The target is a Fis family transcriptional regulator from Burkholderia.

Target sequence: MKRRHPLTKAHLLPLPAALVRQQQLRHHVALSMLLDQRAGPTQLAILLNVVEITYLLTSSAEVETVSLARFRQAEMALEACFGQLGEGSVTREFAQREAIEQILAVHDEQLLSVPSHRYLEAQERAKQLADARRSVIPDRS

Starting binder, a nanobody numbered sequentially along its chain: QVQLVETGGGLVQPGGSLRLSCTASGFSISDQRMTWYRQAPGKQRELVAVISHDGGSTNYTDSVRGRFTISRDNTKNMVYLQMNSLKPEDTAVYYCNVRMTLSWGQGTQVTVSS

Folding the sequences together gives this model.
């Protein structure tokens, strides 16, 4: 079982700008591919991961702009898209476009401002639950 | 090694009920978010219901909410779908799955016809 990294002064700073731009591009390319009906398993995994990390970073603060219901909508919509795999790319039946777009916009701002240790902790938590095939997003409030 | 076997389908009249079962082998469902999907002829597979690892939380697509109930028995390594007030549009092959796994079982046919 891996222990959390000790905090350093670098971990209190935001992520490096180059890393932020790389992650933002990765997330938005995945969404663009989903909306263009070209998403495969990789794009769905990227989008689910960013939805989960955004939730984890949001849940530690008073949040009035992204509701738990929005996160549930996005997760369930991605799970629905998953059912369409194996017959080629995901189709245009993705009904929760606004929810995912809102979440990515929030995450873009999180990447610019969240201390690095908070981002690393969220990544590790999301990875632990993904390895166990569990959701980080509560199904009920 | 991961195998999911769906059973319990059949022919029923509108308004009838069926209980589907999903038996997992090669892994334990105790830690897993489980799902039911369905696929009507000529249509894409659609999500029907989800259940948390401990059964404490469930969710449904709008077309089945209030009529279908997903449940689990972790000691038997099984997931269930109780389908009530069945309609012709529920006619499909039903599949269970473990959180976004690409391996599908054979499914079980449900036919609702008068």
């Amino acid at each position: 079982m891996k222990r959390r990294h000790p905090l350093t002064k670098a971990h209190l700073l935001p992520l490096p700008a180059a890393l932020v731009r790389q992650q933002q591009l990765r997330h938005h390319v995945a969404l663009s591919m989903l909306l263009d009906q070209r998403a495969g398993p990789t794009q769905l995994a990227i989008l689910l991961n960013v939805v989960e990390i955004t939730y984890l970073l949001t849940s530690s603060a008073e949040v009035e702009t992204v509701s738990l219901a929005r996160f549930r909508q996005a997760e369930m919509a991605l799970e629905a898209c998953f059912g369409q795999l194996g017959e080629g790319s995901v189709t245009r039946e993705f009904a929760q476009r606004e929810a995912i777009e809102q979440i990515l916009a929030v995450h873009d701002e999180q990447l610019l401002s969240v201390p690095s240790h908070r981002y690393l902790e969220a990544q590790e938590r999301a990875k632990q639950l993904a390895d166990a095939r569990r959701s980080v997003i509560p199904d009920r409030s | 090694q991961v195998q999911l076997v769906e059973t319990g389908g059949g022919l029923v009249q509108p308004g009838g009920s069926l209980r589907l079962s999903c038996t997992a082998s090669g892994f334990s469902i105790s830690d897993q978010r489980m799902t039911w999907y369905r696929q009507a002829p000529g249509k894409q597979r659609e999500l029907v219901a989800v259940i948390s690892h401990d059964g404490g939380s469930t969710n449904y697509t709008d077309s089945v909410r209030g009529r279908f109930t997903i449940s689990r028995d972790n000691t038997k390594n099984m997931v269930y779908l109780q389908m009530n007030s069945l309609k012709p549009e529920d006619t499909a092959v039903y599949y269970c799955n473990v959180r976004m796994t690409l391996s599908w079982g054979q499914g079980t046919q449900v036919t609702v016809s008068s």

Nothing here is measured: every structure and every effect on binding is a model's prediction.

Is the binder mutant H53L a downgrade from the starting design?

Result: Yes, a large predicted downgrade. His53, in CDR2, only grazes target Arg134, yet with leucine the model cannot place the binder reliably. So faint a contact does not explain the loss.

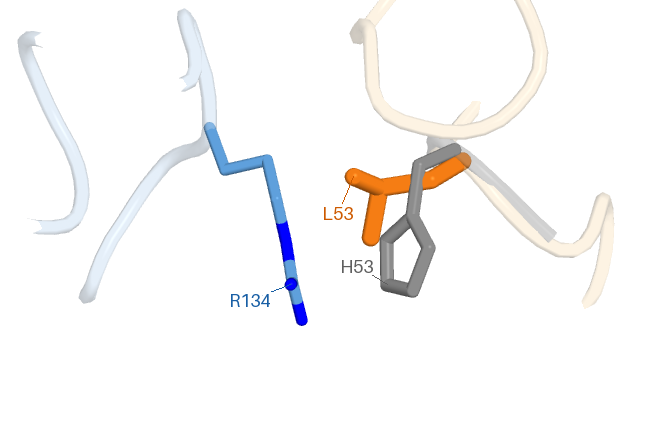
H53L overlaid on the earlier pose, with the old side chain gray, the new one orange and target Arg134 blue. Only one of the repeated predictions is pictured each time, with dashes for its possible hydrogen bonds; the description keeps to bonds found in a majority of the models.

What is the net effect of D31G with N59R?

Result: Essentially none is predicted, and neither mutation is kept. CDR1 position 31 merely brushes the target as either residue. In CDR2, Arg59 preserves the asparagine's contact with target Met76 and adds target Arg72, where charge repulsion may offset the extra packing.

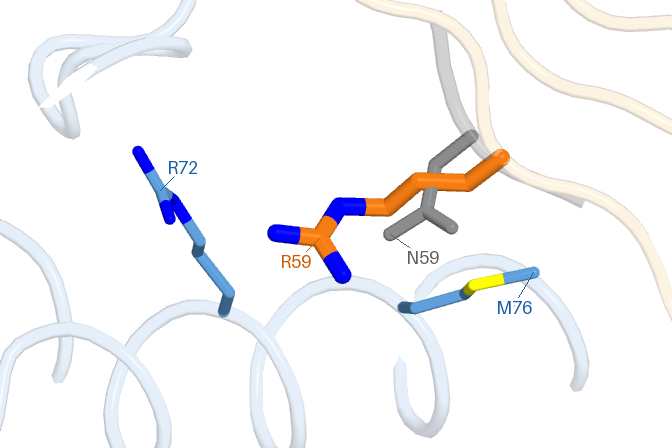
N59R beside target Arg72 and Met76.

Do R99S and L102F tighten or loosen the modelled complex?

Result: They loosen it greatly, leaving no dependable pose. In CDR3, Arg99 forms salt bridges with target Glu52, Glu75 and Glu79, while Leu102 rests against target Pro41, Phe82 and Leu85. Serine is probably too short to reach the glutamates, and phenylalanine may fit the hydrophobic patch poorly. Either could be responsible.

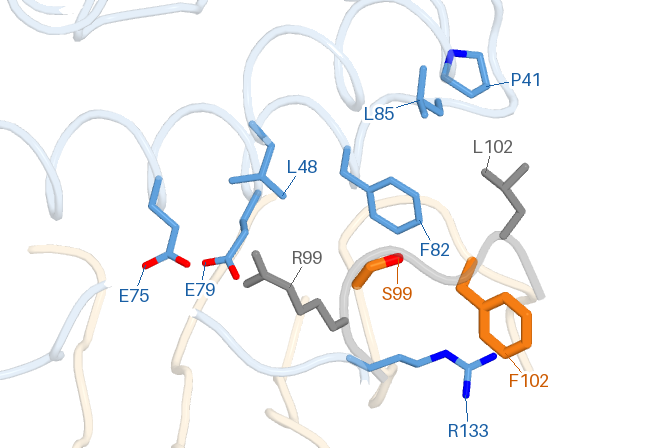
R99S and L102F overlaid on the earlier pose, near target Pro41, Glu75, Glu79, Phe82 and Leu85.

Does R33N affect how the binder holds the target?

Result: It seems to: predicted binding weakens. Arg33, in CDR1, makes salt bridges with target Glu75, Glu79 and Asp139, whereas asparagine offers only a hydrogen bond to Glu79. Some packing elsewhere also goes, including binder Leu102 against target Phe82. A short, neutral side chain apparently cannot span this acidic cluster.

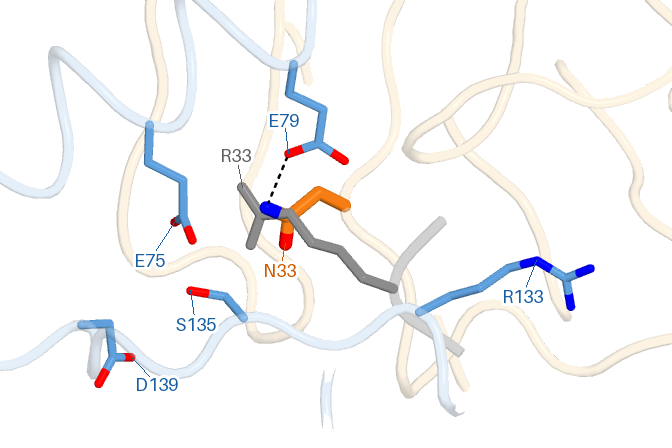
R33N with target Glu75, Glu79 and Asp139.

How would binding shift if the binder took on R33Y, R99I and T101F?

Result: It is predicted to weaken sharply, and no credible complex emerges. Both binder arginines facing the target's glutamates disappear, while CDR3 position 101, which only skims target Phe82 and Arg133, gains a bulky ring. The lost salt bridges are a plausible cause, though the mutations are not separated.

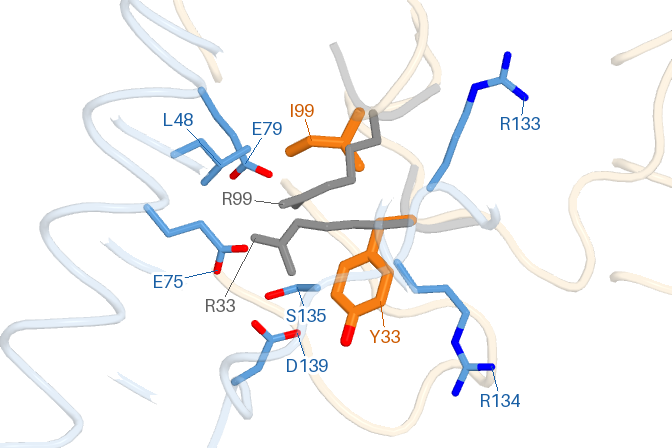
R99I and R33Y overlaid on the earlier pose, near target Leu48, Glu75, Glu79 and Asp139.

Should the R33E, V50E mutant count as a downgrade?

Result: Yes, a severe one in the model, which settles on no clear pose. Binder Arg33 pairs with target Glu75, Glu79 and Asp139, and CDR2's Val50 lies just within reach of Glu79. Glutamates here would face an already acidic surface and probably be repelled.

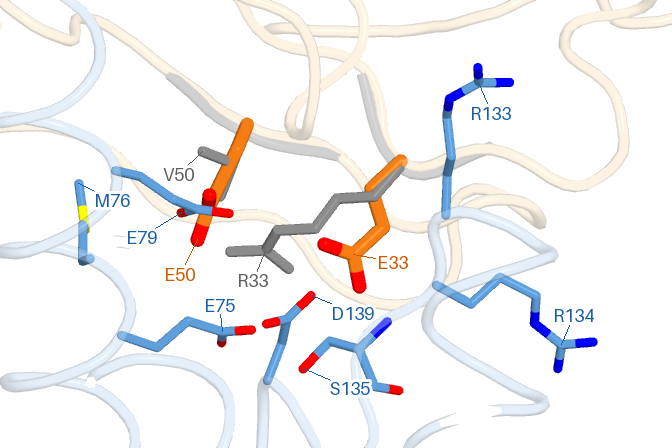
R33E and V50E overlaid on the earlier pose, near target Glu75, Glu79 and Asp139.

What does S52T do to binding overall?

Result: It brings a predicted net loss. Ser52, in CDR2, hardly meets target Asp139, while threonine presses against it. Binder Thr101 gains a hydrogen bond to target Arg133, but framework Trp104 loses its packing with target Gly83. The added methyl group may be nudging the binder out of position.

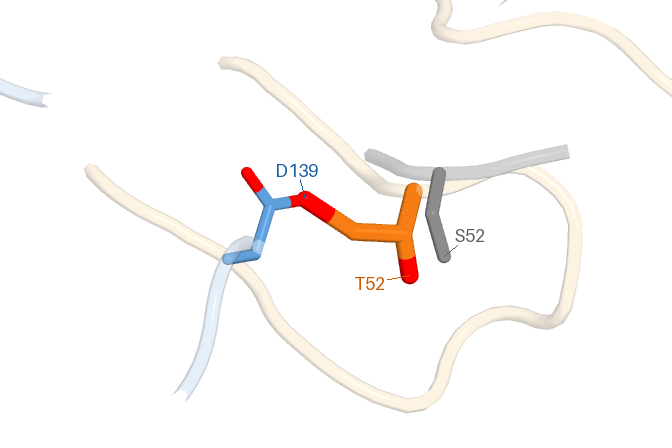
S52T next to target Asp139.

In the model, is the complex tighter or looser with N59W and L102I?

Result: Much looser, with no trustworthy placement. Binder Asn59 lies against target Met76, where tryptophan may be too large. Isoleucine keeps position 102 hydrophobic but branches nearer the backbone, which could spoil the fit with target Pro41, Phe82 and Leu85. Their separate effects are unknown.

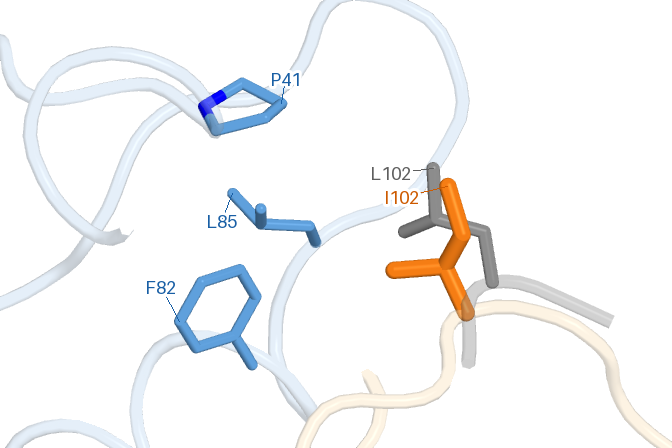
L102I with target Pro41, Phe82 and Leu85.

Does L102G alone make a difference to binding?

Result: It appears to: predicted binding falls steeply, and the pose becomes uncertain. Glycine removes the side chain that covers target Pro41, Phe82 and Leu85, and may also make CDR3 floppier. This single mutation suggests that the leucine is an important hydrophobic anchor.

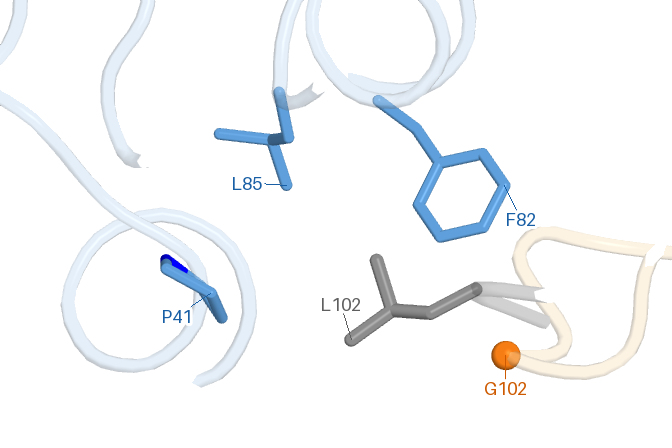
L102G facing target Pro41, Phe82 and Leu85.

How would binding respond to N59W, R99P and T101Y?

Result: It would likely weaken greatly, according to the model, which finds no convincing pose. Proline cannot reproduce binder Arg99's reach to the target's glutamates and may distort CDR3. The large rings at binder positions 59 and 101, near target Met76 and Phe82 respectively, could add to the damage.

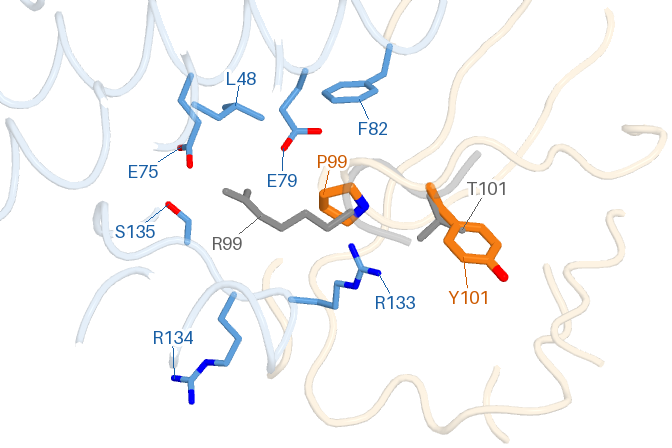
R99P and T101Y with target Glu75, Glu79, Phe82 and Arg133.

Is T101S a step down from the best design so far?

Result: No, it is a predicted upgrade and is carried forward. Serine gives up the threonine's slight contact with target Phe82 and still only skims Arg133. The gains lie next door: binder Arg99 adds a backbone hydrogen bond to target Arg133, and binder Met100 meets target Ala45. Removing a methyl group may let CDR3 settle closer.

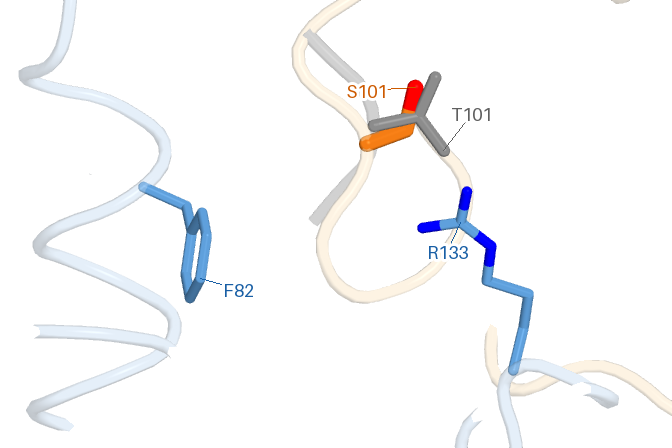
T101S beside target Phe82 and Arg133.

What is the net effect of adding S52M, S57P and S101E?

Result: A large predicted loss. In CDR2, Met52 leans on target Asp139 more than serine does, and position 57 moves from Asp139 to target Arg140. Glu101 gains a salt bridge with target Arg133. However, binder Arg33 loses its backbone hydrogen bond to that residue, and framework Leu47 loses its packing against target Met76 and Glu79. The new contacts seem to come at the cost of the original seating.

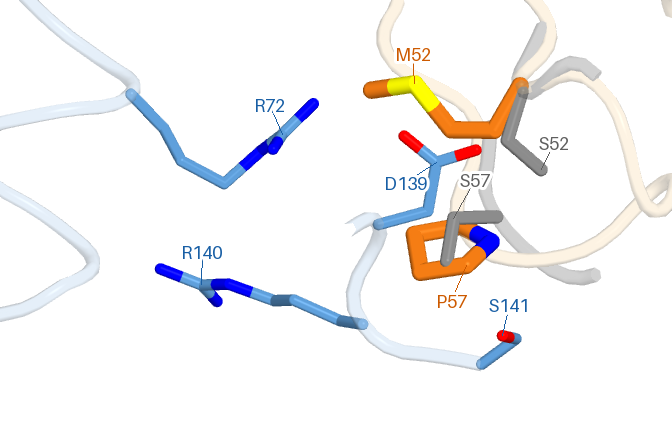
S57P and S52M near target Asp139 and Arg140, with the old binder overlaid on the new pose.

With Ser101 in place, does H53L tighten or loosen the modelled complex?

Result: It loosens it considerably. Here binder His53 both packs against and hydrogen-bonds to target Arg134, which leucine scarcely reaches. Binder Arg33 also loses its backbone bond to target Arg133, although framework Arg45 gains a hydrogen bond to target Gly83. Position 53 appears to suit a polar side chain.

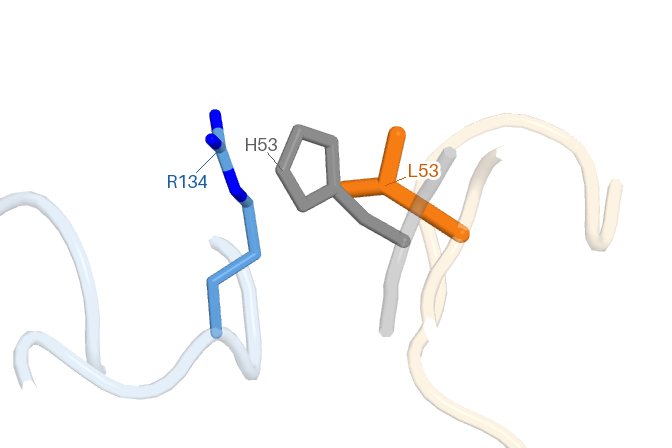
H53L beside target Arg134.

Do Q32Y, R33K and L102F together affect binding?

Result: They seem to: computed binding is far weaker, with no reliable pose. In CDR1, Gln32 rests on target Arg133 and Arg33 bridges the acidic cluster, while CDR3's Leu102 covers the hydrophobic patch. Lysine keeps the charge but lacks arginine's broad hydrogen-bonding tip. That may matter, but so may either new ring.

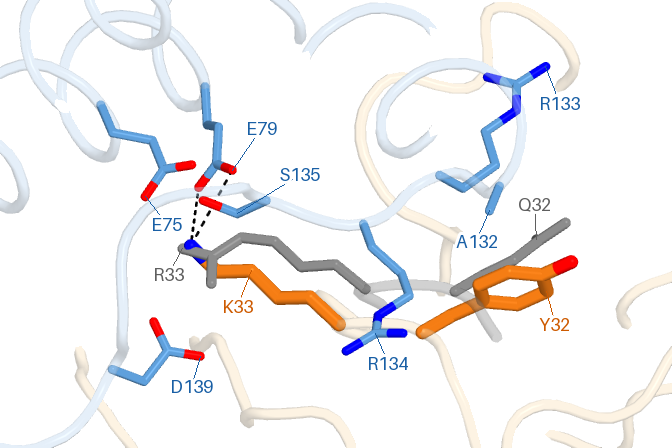
R33K and Q32Y with target Glu75, Glu79, Arg133 and Asp139.

How would binding shift with D31T and S57G?

Result: It is predicted to strengthen, and both mutations join the best design so far. Where Asp31 only brushes the target, Thr31 hydrogen-bonds to the backbone of target Ala132. Gly57 gives up most of the serine's contact with target Asp139. The new bond or a more flexible CDR2 could explain the gain.

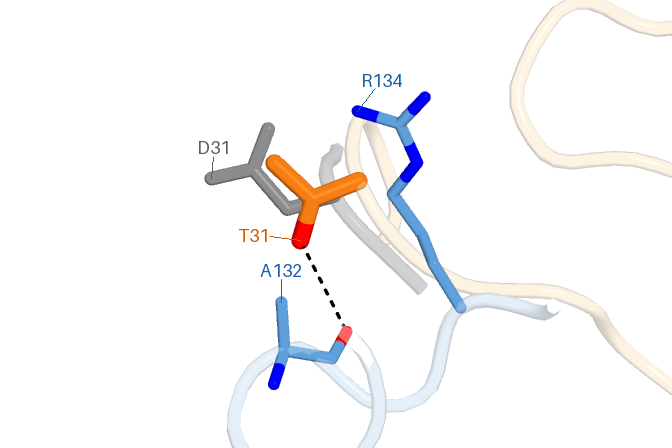
D31T with target Ala132 and Arg134.

Is the T31Q, H53Q, R99Y mutant a downgrade from the best design so far?

Result: No, it is a predicted upgrade, and all three mutations are kept. Tyr99 replaces the arginine's salt bridges with hydrogen bonds to target Glu52 and Glu75, and lies against Leu48, Glu79 and the Arg133 to Ser135 loop. Gln53 stays on target Arg134 and adds a hydrogen bond to the Ser135 backbone. Gln31 trades the bond to target Ala132 for a backbone bond to Arg134.

Around target Asp139, binder Gly57 gains a backbone hydrogen bond, Arg33 loses a salt bridge and Asp54 brings a like charge close. No single mutation can be credited, but position 99 evidently can do without a positive charge.

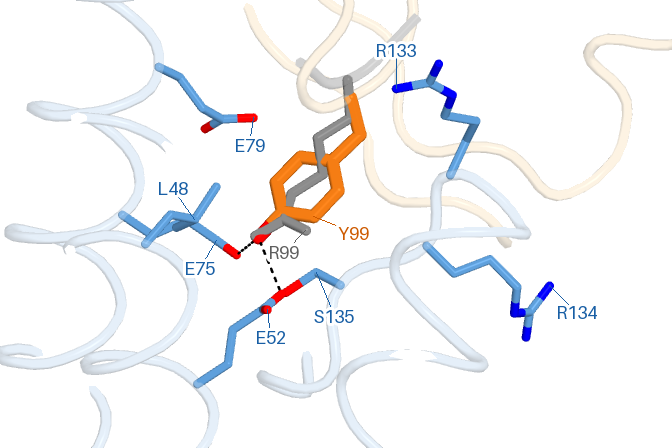
R99Y among target Leu48, Glu52, Glu75, Glu79 and Arg133 to Ser135.

What is the combined effect of S52Y, Q53V and Y99G?

Result: A heavy predicted loss, with no well-defined complex. Glycine removes binder Tyr99's extensive packing, valine has no polar group for the backbone of target Ser135, and tyrosine may crowd the spot where binder Ser52 now hydrogen-bonds to target Asp139. Any of these could contribute.

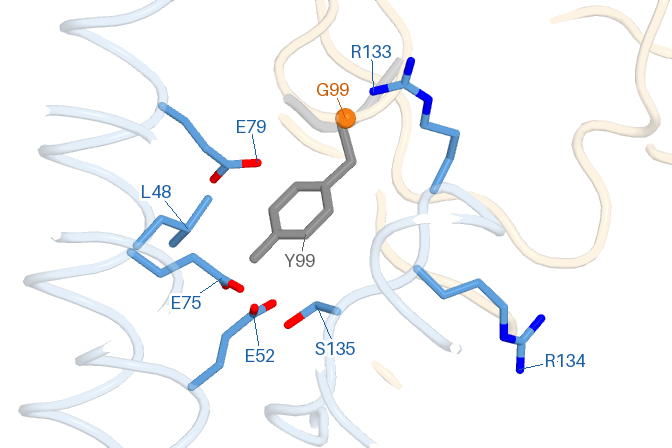
Y99G overlaid on the earlier pose, near target Leu48, Glu52, Glu75 and Glu79.

Do G56A and S101A make the modelled complex tighter or looser?

Result: Far looser. CDR2 position 56 moves from grazing target Asp139 to grazing Arg140, and Ala101 adds a faint contact with target Phe82 to the one with Arg133. These contacts do not explain the drop, though Gly56 may permit a backbone turn that alanine resists.

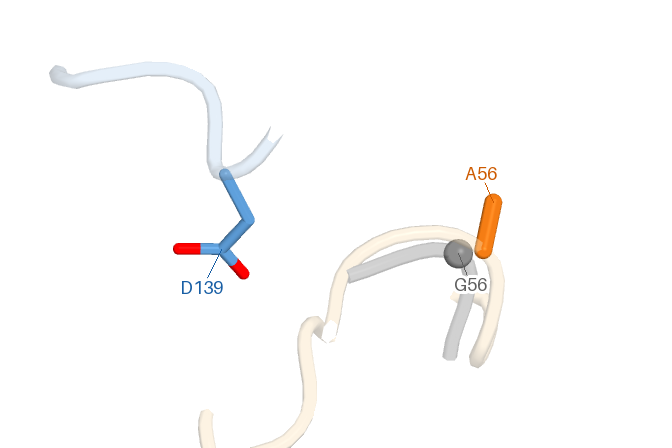
G56A near target Asp139.

The best design overall carries D31Q, H53Q, S57G, R99Y and T101S. It is predicted to bind far better than the start, with a confidently modelled interface.

Final sequence: QVQLVETGGGLVQPGGSLRLSCTASGFSISQQRMTWYRQAPGKQRELVAVISQDGGGTNYTDSVRGRFTISRDNTKNMVYLQMNSLKPEDTAVYYCNVYMSLSWGQGTQVTVSS

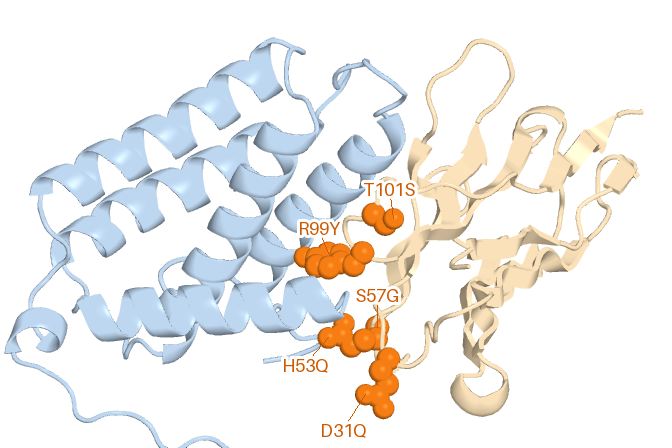
The final complex, with the target pale blue, the binder pale orange and side chains that differ from the start as orange spheres.

Against the target's glutamates, the predictions favor arginine at binder position 33 and a large side chain with a polar tip, tyrosine or arginine, at 99. They favor Leu102 on the hydrophobic patch of target Pro41, Phe82 and Leu85, with binder Met100 alongside. Framework Tyr37, Arg45, Leu47 and Trp104 line the target helix from Met76 to Gly83, although no mutant tests them.

Along the target's loop from Arg133 to Asp139, the model prefers neutral hydrogen-bonding residues at binder positions 31 and 53, and small ones nearby: serine at 52 and 101, glycine at 56 and 57. It disfavors leucine at 53, threonine at 52, asparagine at 33 and glycine at 102. Less directly, the combined mutants warn against acidic residues facing target Glu79 and against small or purely hydrophobic side chains at binder position 99.